# Sidechain by sidechain: a minibinder for a DUF1877 protein

Our target is a DUF1877 domain-containing protein from Gammaproteobacteria.

Target sequence: MSMSGFFKAFNADQLSAMAEDHSLIDQWIFEEEKYLLETDVENAWHVLAEVLDGDGFHVGEHIEDALSMGCFLVSPEDAAEQAENLANWTHEEIIENLQNLDEGADLYRLDSYKEDEQSLLNEFDKLVKFYSECSKNGFGILHYVA

Starting binder: MSEKERFEVLKRLFKYLVNEEYDEFERYASQIDPEGEIYQEILEAYKVMRSYYRSYYRRGRRRRGRRRR

Every structure and every effect on binding here is a computer prediction, with nothing measured.

## Trial 1

We begin in the binder's third helix. Under E to D at position 44, predicted affinity hardly moves. Binder E44 sits near target D106, another negative charge, while the shorter aspartate makes no lasting contact. You might expect that separating like charges would help, but no benefit shows. The starting design remains our parent, the best so far.

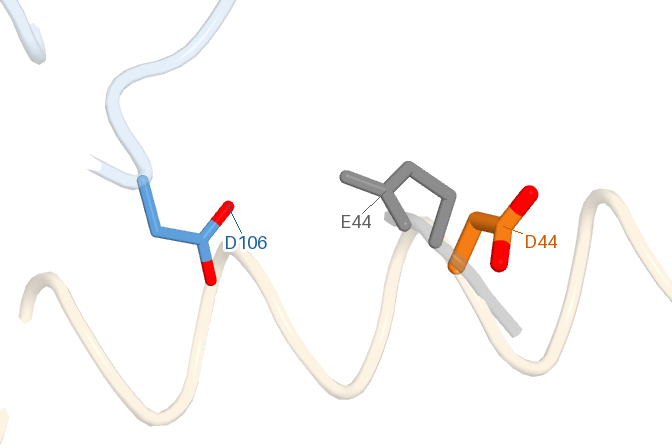
E to D at position 44 near target D106, with the old side chain gray, the new one orange and the target blue. Throughout, dashed lines are the polar contacts of just the one model drawn; some don't hold up in repeat predictions, and the text doesn't count them.

## Trial 2

The predicted verdict on V to A at position 48 with Y to I at position 53 is improved binding. Both third-helix side chains shrink. V48 lies against target M3, W45 and Y108, and alanine keeps only Y108. I53 stays on target H62 but gives up the tyrosine's contacts with M69, F72 and the G70 backbone.

Meanwhile, in the first helix, binder R6 reaches target M1, and binder L10 and F14 reach target M3. Perhaps less bulk lets that helix settle closer, though we cannot credit either substitution alone. We carry both forward.

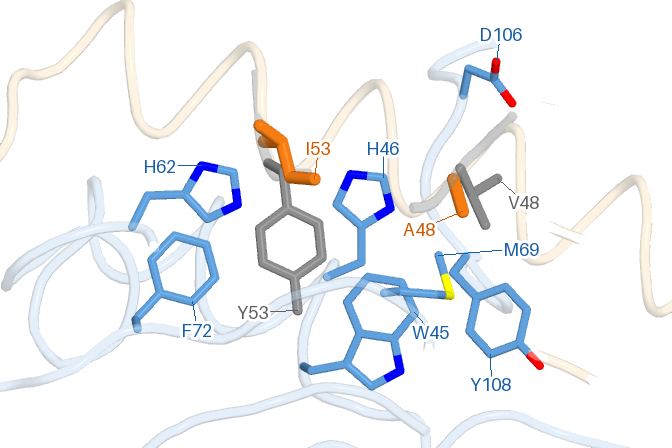
V to A at position 48 and Y to I at position 53, with target W45, H62, M69, F72 and Y108.

## Trial 3

With I to W at position 42, interaction with the target is expected to be disfavoured. This third-helix isoleucine has no regular partner on the target, and tryptophan only grazes target M3 and M69. Elsewhere, binder K11 leaves target L67, binder F14 leaves target M3, and binder K47 loses its salt bridge to target D106. The big ring may be unsettling its surroundings.

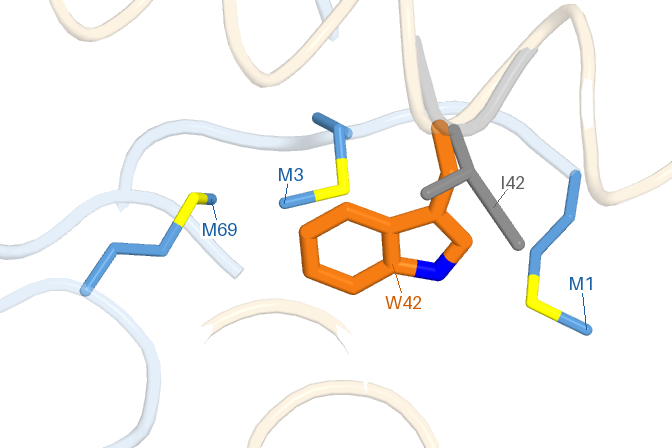
I to W at position 42, with target M1, M3 and M69.

## Trial 4

A to D at position 45 with R to E at position 50, compared with the parent, produces looser predicted binding. Both are in the third helix. Position 50 engages the target in neither form, while position 45 rests on target M3 in both, so a carboxylate now meets a greasy methionine. Binder L10 and F14 also lose hold of that methionine. The aspartate looks suspect, but this pair alone cannot tell us.

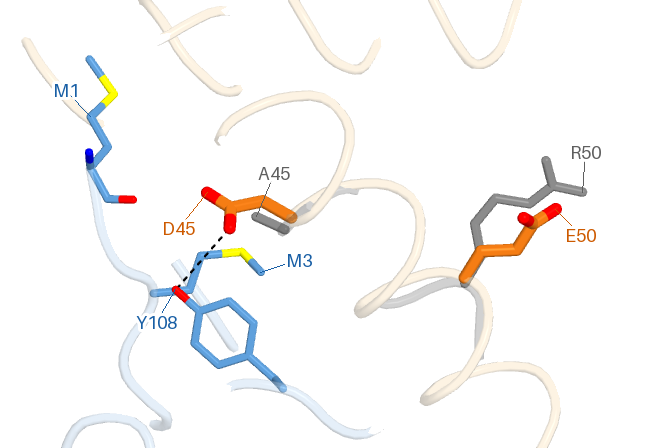
A to D at position 45 and R to E at position 50, with target M1, M3 and Y108.

## Trial 5

Under E to R at position 44 and Y to W at position 56, modelled affinity moves downward. In this parent, binder E44 leans on target Y108, a contact arginine loses. Further along the helix, tryptophan stays against target H58, H62 and F72, but trades the tyrosine's hydrogen bonds to the target backbone at G60 and H62 for bonding at V59. Either substitution could be responsible.

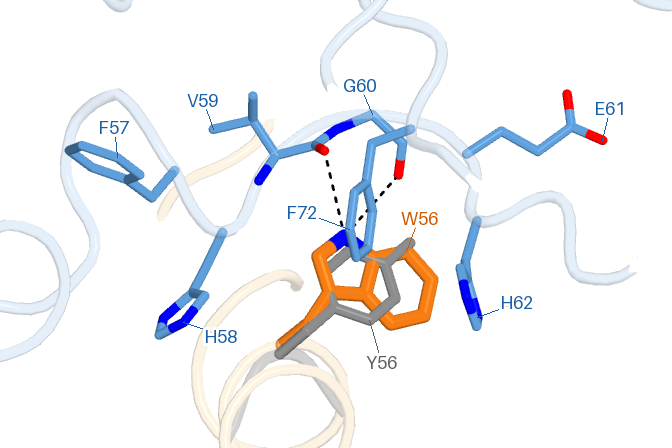
Y to W at position 56, with target F57 through H62 and F72.

## Trial 6

The computed verdict on R to E at position 50, now alone, is essentially unchanged binding. Neither side chain holds a steady contact with the target here, and we keep the parent. But think back to trial 4: since this charge reversal is tolerated, the aspartate against target M3 is the likely cause of that loss.

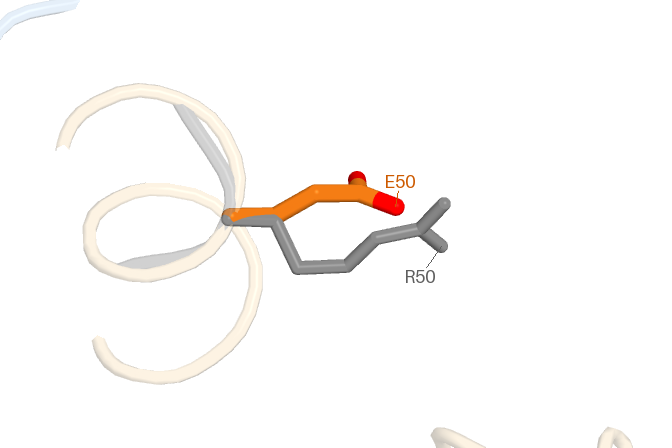
R to E at position 50, with no target residue near enough to show.

## Trial 7

With F to V at position 7, interaction with the target is predicted to be favoured. In the first helix, F7 touches target F30, L67, Y144 and A146. Valine keeps F30 and L67, releases the others and picks up S68. A compact hydrophobic group may seat the helix better, even though binder K11 loses its salt bridge to target D26. V7 joins the parent.

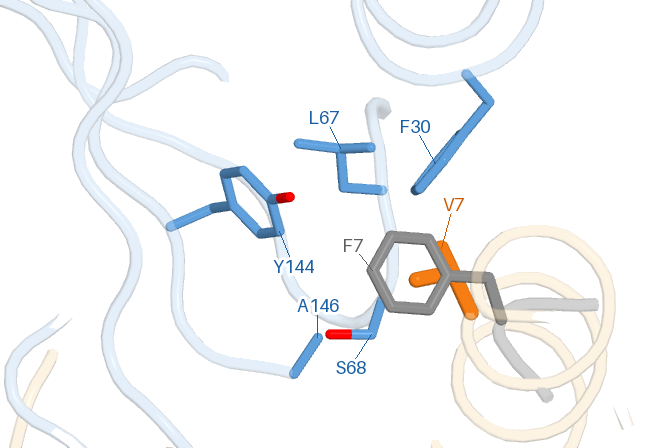
F to V at position 7, with target F30, L67, S68, Y144 and A146.

## Trial 8

Y to F at position 56, compared with the parent, produces about equivalent predicted binding. Removing the hydroxyl costs the hydrogen bonds to the target backbone at G60 and H62, but the ring now lies along target H58 through H62 and still meets F72. Ring packing seems able to make up the difference. We stay with tyrosine.

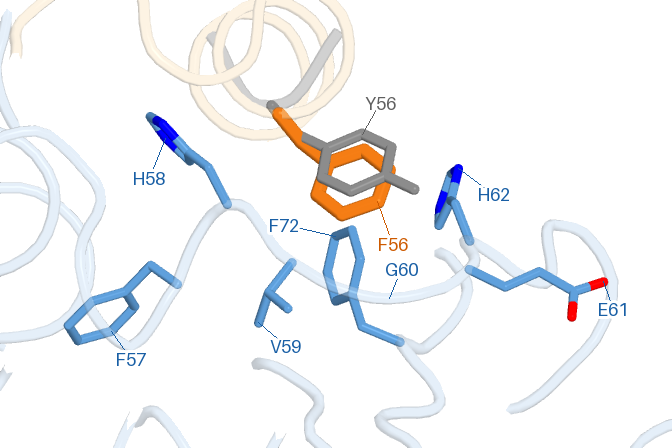
Y to F at position 56, with target F57 through H62 and F72.

## Trial 9

Under Y to M at position 52, predicted affinity moves downward. Consider where this third-helix tyrosine sits: among target W45, H46, A49, F57, H58 and V145, with a hydrogen bond to H143. Methionine retains only W45. A flexible chain apparently cannot replace a broad, polar-tipped ring in this aromatic pocket.

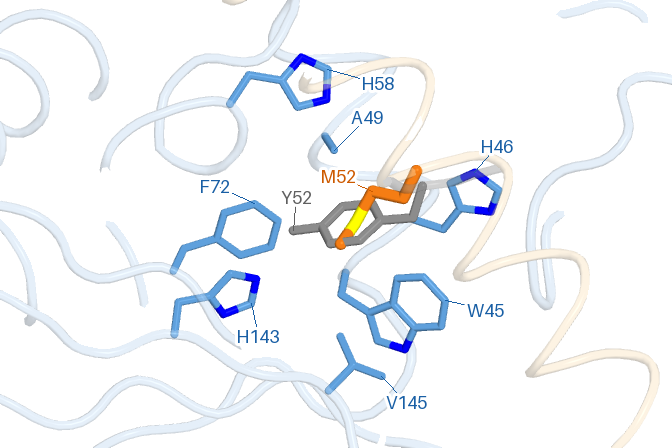
Y to M at position 52, with target W45, H46, H58, H143 and V145.

## Trial 10

The modelled verdict on V to F at position 7 with Y to W at position 52 is reduced binding. The restored phenylalanine touches target F30 and S68 but misses L67. Tryptophan fills much of the pocket and hydrogen-bonds to target H58 and the W45 backbone, while losing the hydrogen bond to H143. Because we also undo a helpful substitution, we cannot blame tryptophan alone.

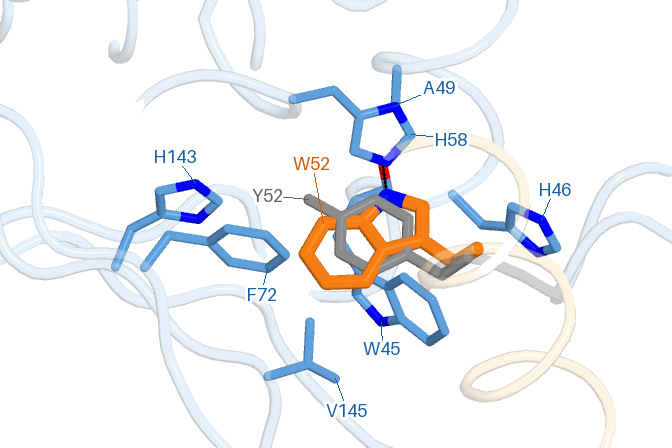
Y to W at position 52, with target W45, H58, F72 and H143.

## Trial 11

With Q to E at position 40, interaction with the target is expected to be favoured. This adds a negative charge early in the third helix, yet neither glutamine nor glutamate makes a persistent contact with the target. The contacts do not explain the gain. We carry E40 forward.

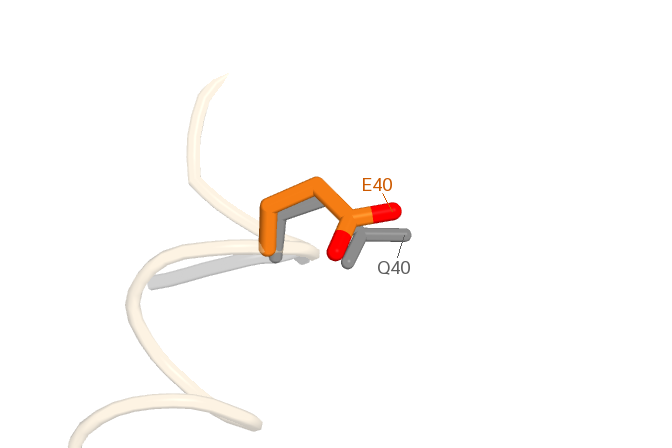
Q to E at position 40, with no target residue close enough to draw.

## Trial 12

K to L at position 11 with E to L at position 44, compared with the parent, produces looser computed binding. Leucine at 11 keeps target L67 and S68 and adds F30 and A146, but its helix neighbour V7 loses L67 and S68. Binder E44, which by now rests on target Y108 and forms a salt bridge with target R109, gives way to a leucine that does neither. Crowding in the first helix or the lost charge pair could be the cause.

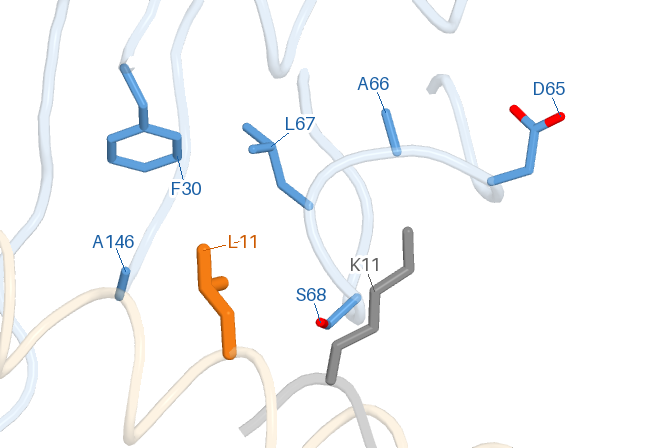
K to L at position 11, with target F30, L67, S68 and A146.

## Trial 13

Under Y to F at position 52, predicted affinity falls. Phenylalanine keeps most of the pocket, exchanging target V145 for F72, but cannot hydrogen-bond to target H143. Notice that methionine and tryptophan lack that bond too. We can infer that the hydroxyl matters here, although it seems dispensable at position 56.

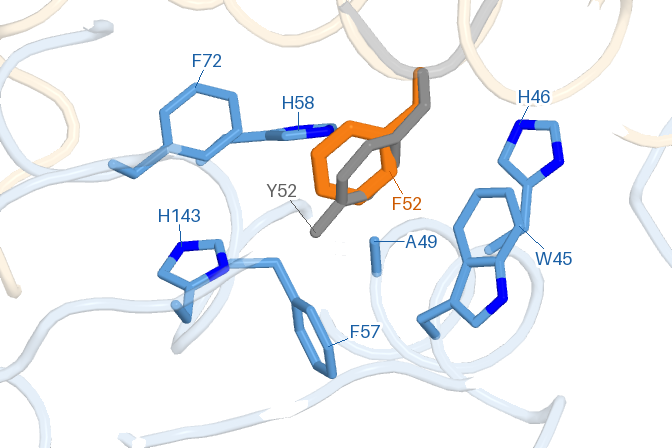
Y to F at position 52, with target W45, F57, H58, F72 and H143.

## Trial 14

The predicted verdict on R to H at position 6 with I to L at position 38 is roughly unchanged binding. In the first helix, histidine preserves the arginine's contact with target M1 and its hydrogen bond to the S2 backbone, and adds target A146. In the loop, leucine meets target M1 as isoleucine does. The same jobs appear to get done, and the parent stands.

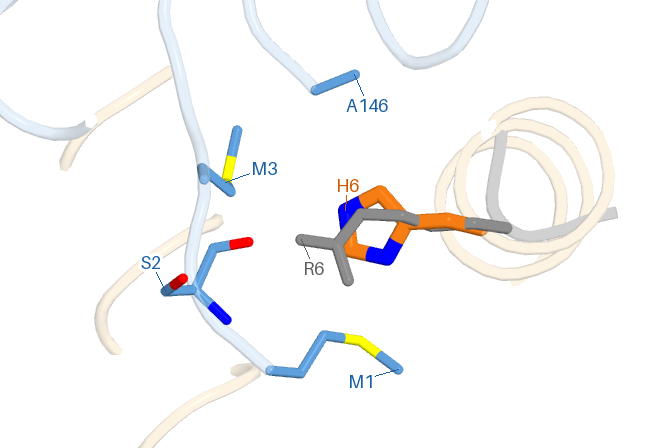
R to H at position 6, with target M1, S2, M3 and A146.

## Trial 15

With E to A at position 3 and E to Y at position 26, interaction with the target is expected to be largely unaffected. Near the start of the first helix, alanine still touches target F30 but drops the glutamate's hydrogen bond to target Y144. Position 26, in the second helix, has no stable target contact either way. We keep neither substitution.

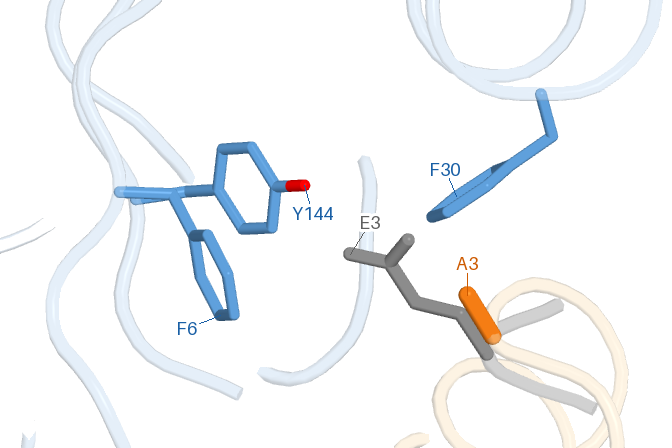
E to A at position 3, with target F6, F30 and Y144.

## Trial 16

I to V at position 32, compared with the parent, produces much the same modelled binding. Neither residue engages the target from this second-helix position. Binder L10 slips away from target S68 and A146 at no evident cost, and the parent stays.

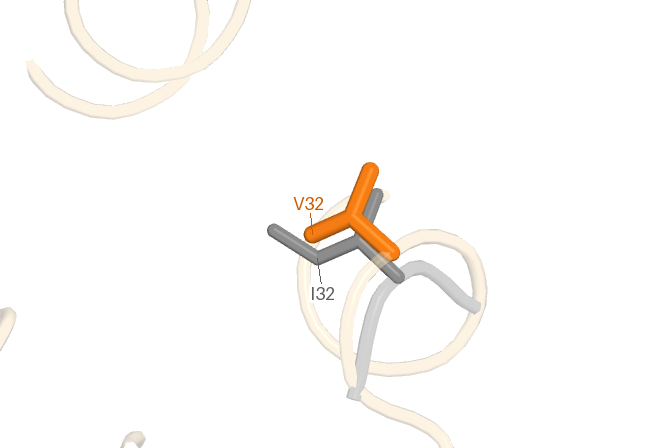
I to V at position 32, with no target residue near enough to appear.

## What this target wants

Our best design is the one from trial 11, predicted to bind far better than the start, with a confidently modelled interface. It carries F to V at position 7, Q to E at position 40, V to A at position 48 and Y to I at position 53.

Final binder: MSEKERVEVLKRLFKYLVNEEYDEFERYASQIDPEGEIYEEILEAYKAMRSYIRSYYRRGRRRRGRRRR

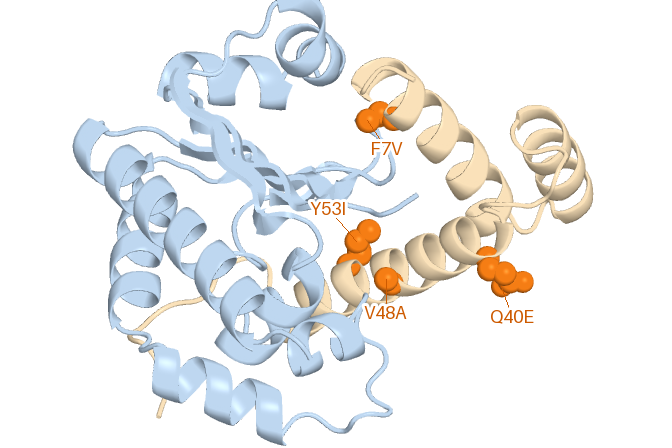
The final complex, with the target pale blue, the binder pale orange and the substituted side chains as orange spheres.

So what do the predictions favour? Most clearly, they favour tyrosine at binder position 52, with its ring among target W45, F57 and H58 and a hydrogen bond to H143. Beside it, position 56 accepts tyrosine or phenylalanine against target H58, H62 and F72. Binder L10, F14, A45 and M49 provide nonpolar cover for the target's methionines M1, M3 and M69. Around this core, binder E44 pairs with target R109, binder K47 with target D106, and binder R59 with target E50 and D53, though no trial isolates these salt bridges.

The predictions also favour modest size: valine at position 7 against target F30 and L67, and alanine at 48 together with isoleucine at 53. Glutamate at 40 is preferred for reasons we cannot see. They disfavour replacing Y52, putting tryptophan at 42 and, probably, placing a negative charge at 45 against target M3. Arginine or leucine at 44 also deserves caution, although each appears only alongside another substitution.